A binder for this site on the nucleoid-associated protein EUBELI_02017 has to cover a surface that mixes acidic side chains, a few hydrophobic ones and a glycine loop that offers only backbone. Carboxylates are costly to take out of water, while the nonpolar groups among them gain from being buried. The binder is a helical minibinder of 92 residues. All structures and binding effects described here are computed, not measured.

Target sequence: MAKRGGFPGGMPGNMNNLMKQAQRMQRQMEEQQAELENKEFSATAGGGVVEVTVTGKREVSKVKIDPEAVDPDDVEMLEDLIVAATNEALRKCEEESQAQMAKITGGLGGLGGGLF

Starting binder sequence: SKEAKKLIKKLRKEKKKLLRKSSKAHKKLRQIVRDYEAKHGPVPGASVKEKVAAIMKATGITTIPALTLIIALDAEITAIELAIAAIELANQ

Predicted starting complex, target first:
């Protein structure tokens, strides 16, 4: 097998700075993910008669249903409202995850140097 | 107070009326989706509202009375819930 062409155990100086920045970014991402997993995201449907709460792990932690919205002869309405509220809560979670990632990767632009 | 409890009771009675109207409108909306899917095949969407939006886009229809009514009823129900919450907070 051919040997590697690079110097074992070492990198050029500007590559060292990029590796340190990558390590800081990885730690920031890990910290943000842990904080996100503890957050809750809620949404409602039907004018507030159904509320669903999800966690940052994308698990449903609470469903609140107004008893006056429950009609045994029209369960489909309740099903539709639960789906709508759940998907909206999950969308809020995804938006927060993307916003947190944008903060971390936006910091990389200041050290990237290729554009400015 | 007795006056706060009477007002909340009136608001909940009005909310029940709005929920009955909303249930009827939701049934009409579900029937529209079922009729369309029977003719044209499955429509993308996780909810009835999403499927209706896809149908409107595919057909060029801009107004569905049942959907307009649901939006208005949801706004009225929300206003009632906010009013009840405000009355309860003021009477802590």
């Amino acid at each position: 097998m051919a040997k590697r062409g690079g110097f074992p155990g070492g990198m050029p100086g500007n590559m060292n700075n990029l590796m340190k920045q990558a390590q800081r970014m990885q730690r920031q991402m890990e910290e943000q993910q842990a904080e996100l997993e503890n957050k809750e995201f809620s949404a409602t449907a039907g004018g507030g008669v159904v509320e669903v709460t999800v966690t940052g792990k994308r698990e449903v932690s609470k469903v609140k249903i107004d008893p006056e919205a429950v009609d045994p002869d029209d369960v489909e309405m309740l099903e539709d409202l639960i789906v709508a509220a759940t998907n909206e809560a999950l969308r809020k979670c995804e938006e927060e995850s993307q916003a947190q990632m944008a903060k971390i990767t936006g910091g990389l632009g200041g050290l990237g140097g290729g554009l400015f | 107070s007795k006056e706060a409890k009477k007002l909340i009771k009136k608001l909940r009675k009005e909310k029940k009326k709005l929920l009955r109207k909303s249930s009827k409108a939701h049934k009409k909306l579900r029937q529209i989706v079922r009729d369309y899917e029977a003719k044209h095949g499955p429509v993308p969407g996780a909810s009835v509202k999403e499927k209706v939006a896809a149908i409107m886009k595919a057909t060029g229809i801009t107004t569905i009375p049942a959907l307009t009514l649901i939006i208005a009823l949801d706004a009225e129900i929300t206003a009632i819930e906010l009013a009840i919450a405000a009355i309860e907070l003021a009477n802590q």

In the starting model, binder helix 1 runs past the target's Asp66, Glu68, Asp74, Glu76 and Met77, helix 2 meets target Asp80, and helix 3 lies against the target's glycine loop, Gly46 to Gly48. Each mutant is made from the best design so far and compared with it, and every substitution is in the binder.

Once Asp74Glu is made in helix 3, the predicted interaction with the target is strengthened. Both the aspartate and the glutamate rest against target Gly46 and Gly47. The new contacts appear on helix 1, where binder Lys16 forms a salt bridge with target Glu68 and binder His26 meets target Asp80 and hydrogen-bonds to it. The extra methylene may let the binder settle a little differently. Asp74Glu is carried forward.

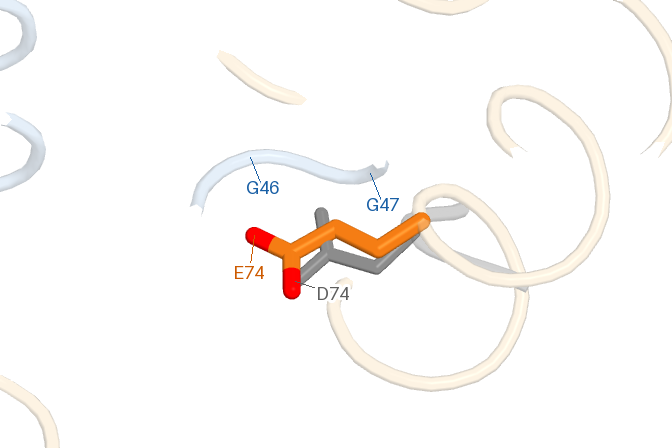
Asp74Glu beside target Gly46 and Gly47, with the old side chain in gray, the new one in orange and the target's residues in blue. Dashes in these pictures mark polar contacts in a single prediction; the text goes by what most predictions agree on, which may be fewer bonds.

Predicted affinity for the target after Lys27Leu: sharply reduced. The lysine, on helix 1, lies against target Asp74. With leucine the binder cannot be placed reliably on the target, so there are no new contacts to read. A likely reason is that a flexible, positive side chain suits this acidic neighbor far better than a branched hydrocarbon does. Lysine stays.

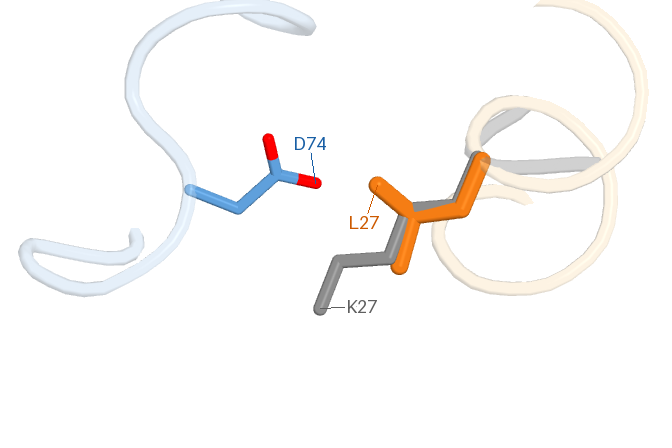
Lys27Leu, with the mutant laid onto the earlier design's pose, near target Asp74.

Introduced into helix 1, Ser22Met gives a computed affinity that is improved. The serine only grazes target Met77, whereas the methionine lies against both Met77 and Gly46. Nearby, binder Lys15, Leu19 and Ser23 gain contact with target Glu68, Ala69 and Met77, respectively. A larger nonpolar side chain probably covers hydrophobic surface that serine leaves open. The substitution is kept, giving Asp74Glu+Ser22Met.

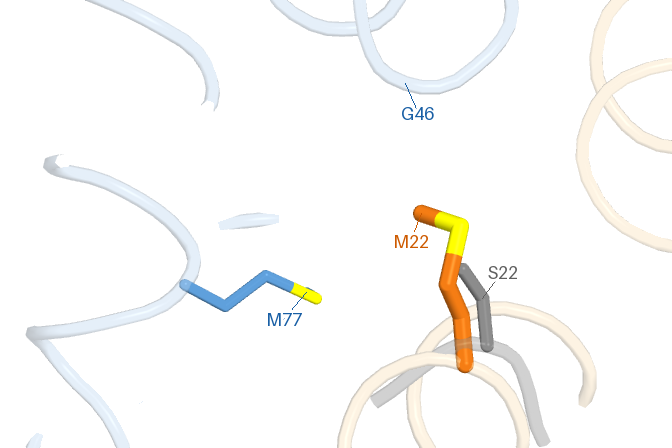
Ser22Met with target Gly46 and Met77.

Once Lys27Arg is made, the modelled interaction remains about as it is in the best design so far. Arginine keeps the lysine's contact with target Asp74 and adds a salt bridge to it, to no clear benefit. Set beside the leucine result, this suggests that the position needs a long, positive side chain and that either basic residue serves. The substitution is not kept.

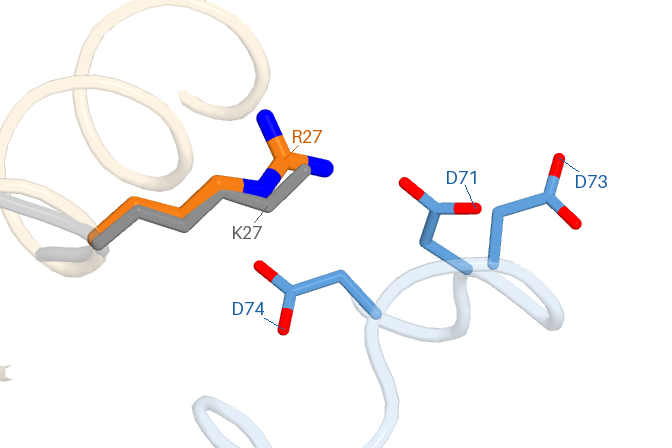
Lys27Arg with target Asp71, Asp73 and Asp74.

Expected affinity after Glu81Leu, in helix 3: improved. The glutamate sits close to target Asp66, putting two negative charges side by side. Leucine removes that pairing and rests against target Gly48, although binder Leu19 loses touch with target Ala69. Relief of repulsion and the new nonpolar contact could both contribute, and this mutant does not separate them. The best design so far becomes Asp74Glu+Ser22Met+Glu81Leu.

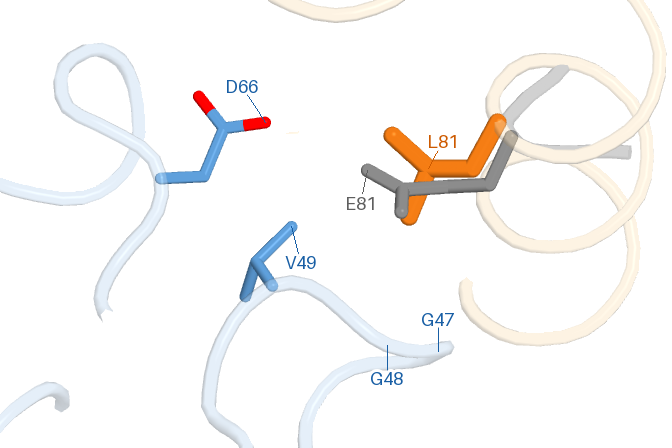
Glu81Leu with target Gly47, Gly48, Val49 and Asp66.

Placed in the loop before helix 2, Ala46Ile gives a predicted affinity that is essentially conserved. The alanine is just within reach of target Asp80, Val83 and Asn87, and isoleucine makes firmer contact with Val83. The pairing is chemically sensible, but it may be too peripheral to matter. Alanine is retained.

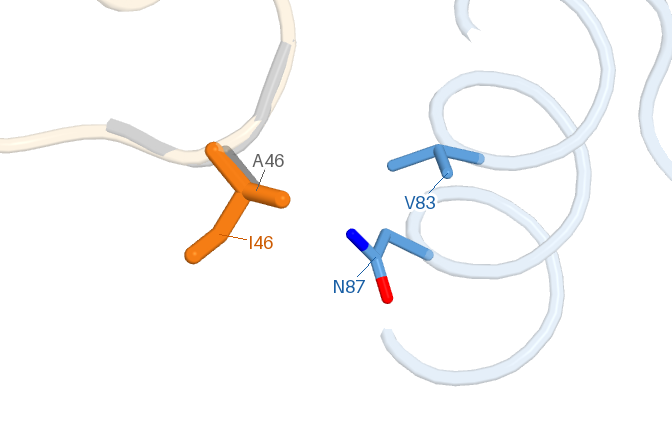
Ala46Ile with target Val83 and Asn87.

Once Ser47Arg is made in the same loop, the computed interaction is undermined. Serine touches target Ala84, and arginine keeps that contact while reaching Val83 and forming a salt bridge with Asp80. Binder Leu19 also regains target Ala69. However, binder His26 loses its hydrogen bond to target Asp80, and binder Val48 no longer rests against that residue. The arginine seems to compete for a carboxylate that already has better partners, and it is not carried forward.

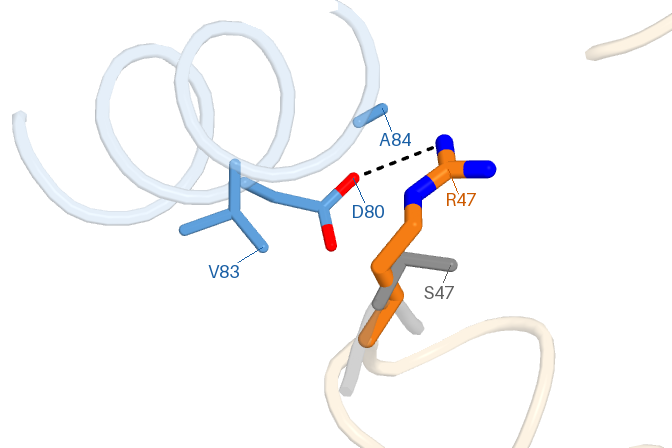
Ser47Arg with target Asp80, Val83 and Ala84.

Modelled affinity after Lys27Arg, now in a binder that carries Leu81: about unchanged. Like lysine, the arginine lies against target Asp74, but this time it hydrogen-bonds to the backbone of target Asp73 instead of forming a salt bridge. Its polar partner varies while the outcome holds, which again points to charge more than to a particular bond. Lysine remains.

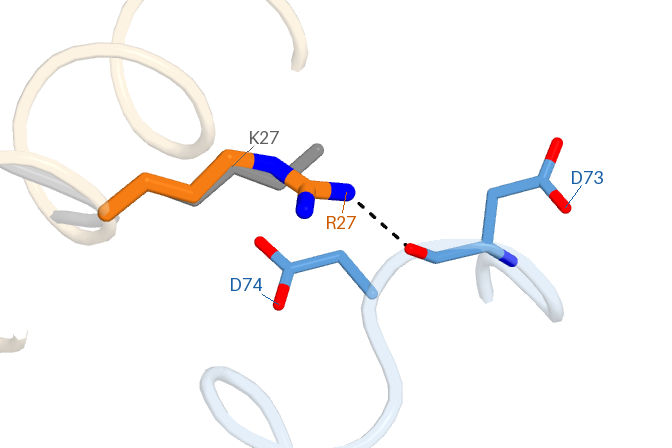
Lys27Arg with target Asp73 and Asp74.

Introduced into helix 1, Lys15Arg gives an expected affinity that is compromised. Lysine forms salt bridges with target Asp66 and Glu68 and also lies snugly against Glu68. Arginine preserves the bridges but loses the close packing. Its broad guanidinium group may fit less well between these acids, though so small a change in contacts is only a partial explanation. The substitution is dropped.

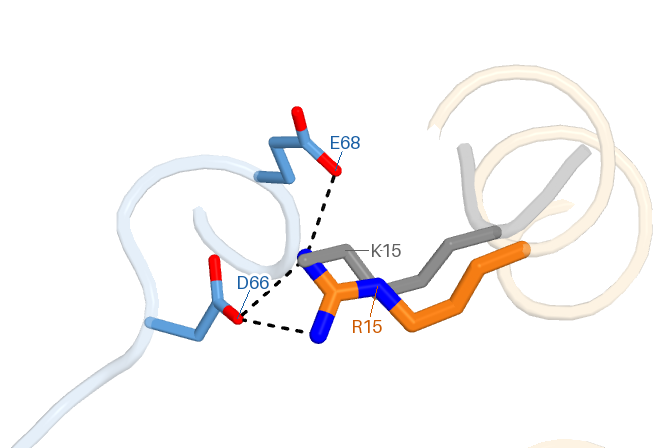
Lys15Arg with target Asp66 and Glu68.

Once Val48Asn is made at the start of helix 2, the predicted interaction is weakened. Valine rests against target Asp80 and hydrogen-bonds to it through its backbone. Asparagine also touches and hydrogen-bonds to Asp80, but binder His26 loses both its bond and its packing there. As with Ser47Arg, a new polar side chain near this carboxylate appears to displace the histidine. Valine stays.

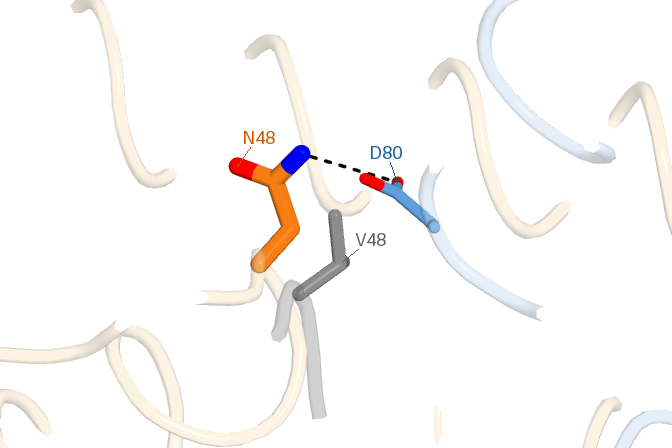
Val48Asn with target Asp80.

Computed affinity after Arg30Glu, in helix 1: reduced. The arginine forms salt bridges with target Asp74 and Glu76. Glutamate still lies against Glu76, but it brings a negative charge close to both acids. Exchanging attraction for repulsion is the likely cost, and arginine is retained.

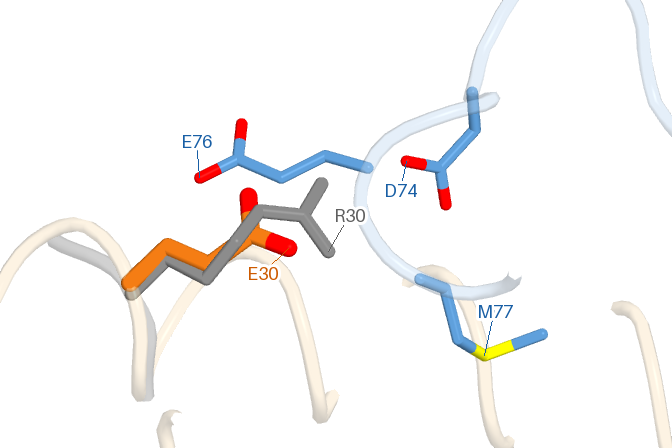
Arg30Glu with target Asp74, Glu76 and Met77.

Introduced into helix 1, Lys16Gln leaves the modelled affinity about the same. In the best design so far, the lysine only brushes target Glu68, and the salt bridge seen after Asp74Glu is no longer present. Glutamine sits more closely against Glu68. Positive charge seems dispensable here, but with nothing gained the substitution is not kept.

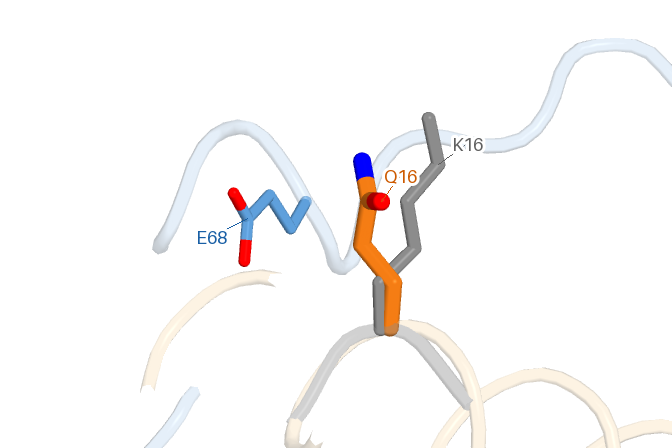
Lys16Gln with target Glu68.

Once Thr78Gln is made in helix 3, the interaction is predicted to be preserved. Threonine hydrogen-bonds to the backbone of target Gly47 through both its side chain and its own backbone. Glutamine trades the side-chain bond for packing against Gly47, while the bond between the backbones survives. That bond needs no particular side chain, which may explain the tolerance. Threonine remains.

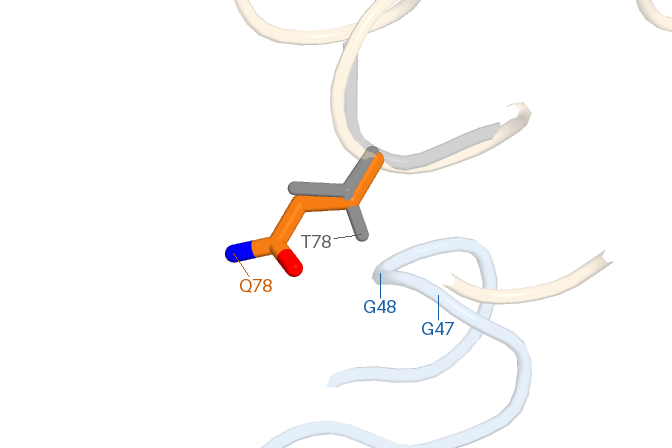
Thr78Gln with target Gly47 and Gly48.

Expected affinity after Met22Ile: essentially unchanged. Isoleucine keeps the methionine's contact with target Met77 and gives up the one with Gly46. Taken with the gain from replacing serine, this suggests that the main job of binder position 22 is to put nonpolar bulk against target Met77. Methionine is retained.

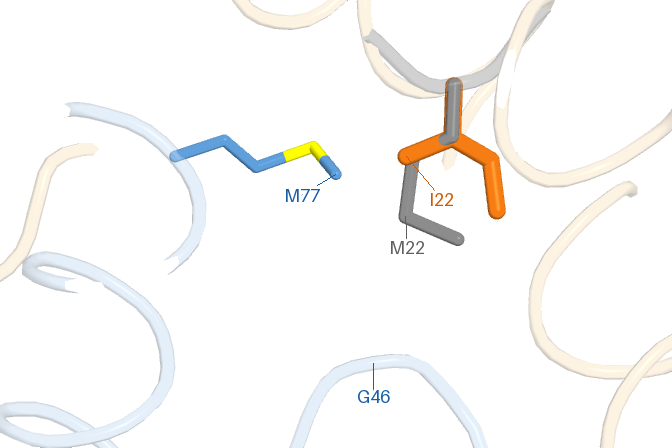
Met22Ile with target Gly46 and Met77.

Introduced into helix 1, His26Ile gives a computed affinity that is severely compromised. Histidine lies against target Met77 and Asp80 and hydrogen-bonds to the latter, whereas isoleucine keeps only Met77. The losses spread: binder Met22 leaves target Met77, binder Lys27 leaves target Asp74, and binder Val48 loses its backbone bond to target Asp80. New contacts from binder Arg30 to target Asp80 and the Glu76 backbone, and from binder Leu19 to target Ala69, do not compensate. Histidine probably fits because one ring can serve both a nonpolar neighbor and a carboxylate, and it stays.

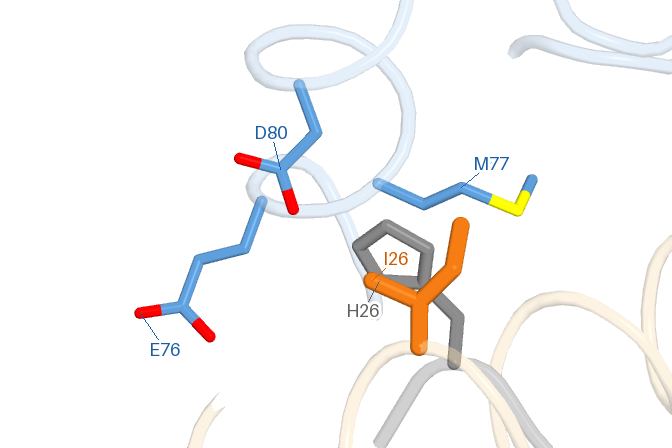
His26Ile with target Glu76, Met77 and Asp80.

Once Leu19Lys is made in helix 1, the predicted interaction is greatly undermined. Leucine nestles against target Val49 and Glu68, and the lysine mutant yields no trustworthy model of the complex. Although the surroundings are acidic, this position probably needs a hydrocarbon to cover the valine, where a charged amine would be costly to bury. Leucine is kept.

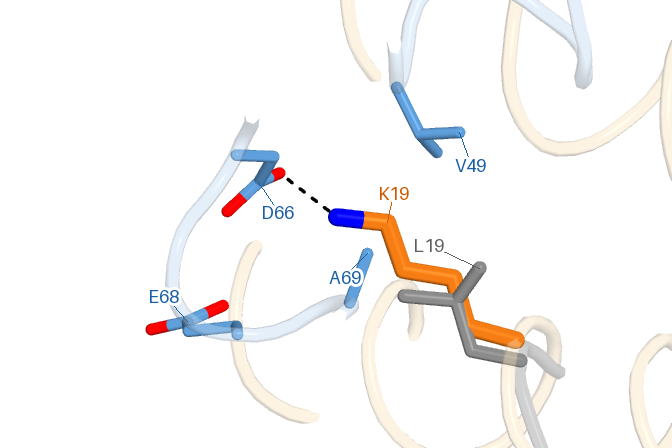
Leu19Lys with target Val49, Asp66, Glu68 and Ala69.

Modelled affinity after Lys15Ile: about unchanged. The lysine's salt bridges to target Asp66 and Glu68 disappear, and isoleucine only skims target Val49 and Glu68. Binder Arg12 now pairs with target Asp66, which may offset the loss. Binder Leu19 and Ser23 also gain packing against target Ala69 and Asp74, respectively, while binder Met22 loses target Gly46. Since arginine keeps the bridges and fares worse, charge alone does not explain binder position 15. Lysine remains.

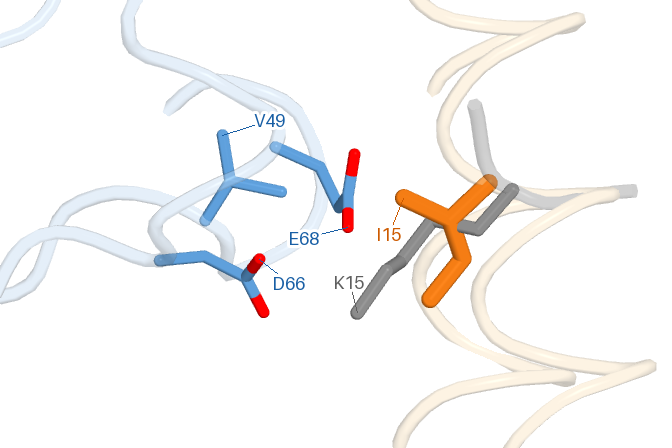
Lys15Ile with target Val49, Asp66 and Glu68.

Introduced into helix 1, Arg12Asp gives an expected affinity that is roughly conserved. With binder Lys15 in place, the arginine makes only glancing contact with target Glu68, and aspartate has no lasting contact at all. Binder Ser23 gains packing against target Asp74. The charge reversal is probably tolerated because it lies at the fringe of the interface. It is not carried forward.

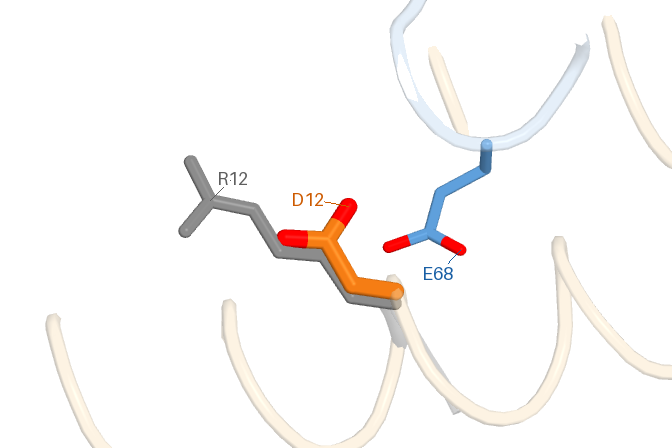
Arg12Asp with target Glu68.

Once Arg30His is made, the computed interaction is weakened. Histidine stays against target Glu76 and hydrogen-bonds to target Asp80, but the arginine's salt bridges to target Asp74 and Glu76 are gone. Because this shorter, mostly neutral residue falls behind just as glutamate does, avoiding repulsion seems insufficient, and the position appears to need a positive charge with reach. Arginine stays.

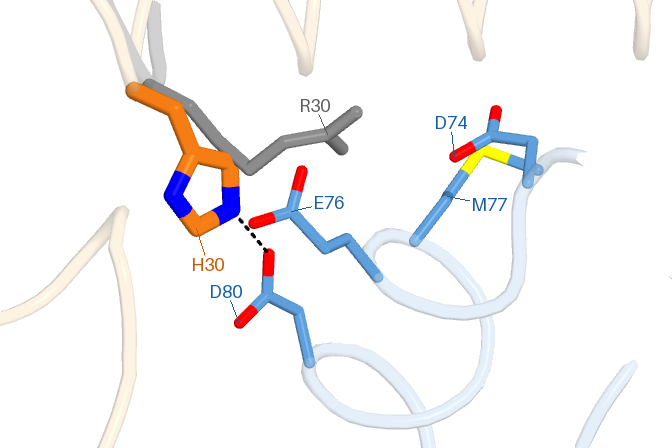
Arg30His with target Asp74, Glu76, Met77 and Asp80.

The best design overall is Asp74Glu+Ser22Met+Glu81Leu. It is predicted to bind far better than the starting design, and its interface is modelled with confidence.

Final binder sequence: SKEAKKLIKKLRKEKKKLLRKMSKAHKKLRQIVRDYEAKHGPVPGASVKEKVAAIMKATGITTIPALTLIIALEAEITAILLAIAAIELANQ

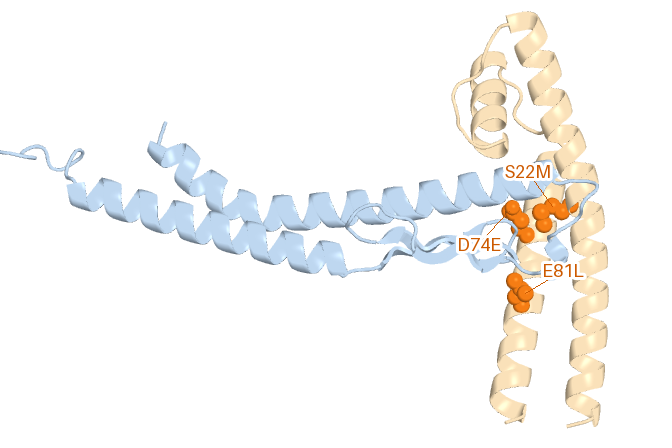
The whole final complex, with the target in pale blue, the binder in pale orange and the side chains changed by Asp74Glu+Ser22Met+Glu81Leu as orange spheres.

The predictions favor a binder whose helix 1 matches the target patch by patch. They call for leucine at binder position 19 over target Val49, methionine or isoleucine at 22 against target Met77, and histidine at 26 spanning target Met77 and Asp80. Further along, they favor lysine or arginine at 27 beside target Asp74, and arginine at 30 between target Asp74 and Glu76. The largest predicted losses come from putting a charge at binder position 19 or a plain hydrocarbon at 26 or 27.

On helix 3, facing the glycine loop, the predictions prefer glutamate to aspartate at binder position 74 and leucine to glutamate at 81, while threonine and glutamine at 78 both keep the backbone bond to target Gly47. Binder positions 12, 16 and 46 accept the substitutions tried without benefit, and 15 accepts isoleucine but fares worse with arginine.

The predictions argue against acidic side chains close to the target's carboxylates, as at binder positions 30 and 81, and also against adding positive charge merely because the site is acidic. Around target Asp80, they favor keeping binder Ser47 and Val48 and avoiding polar replacements that cost binder His26 its hydrogen bond.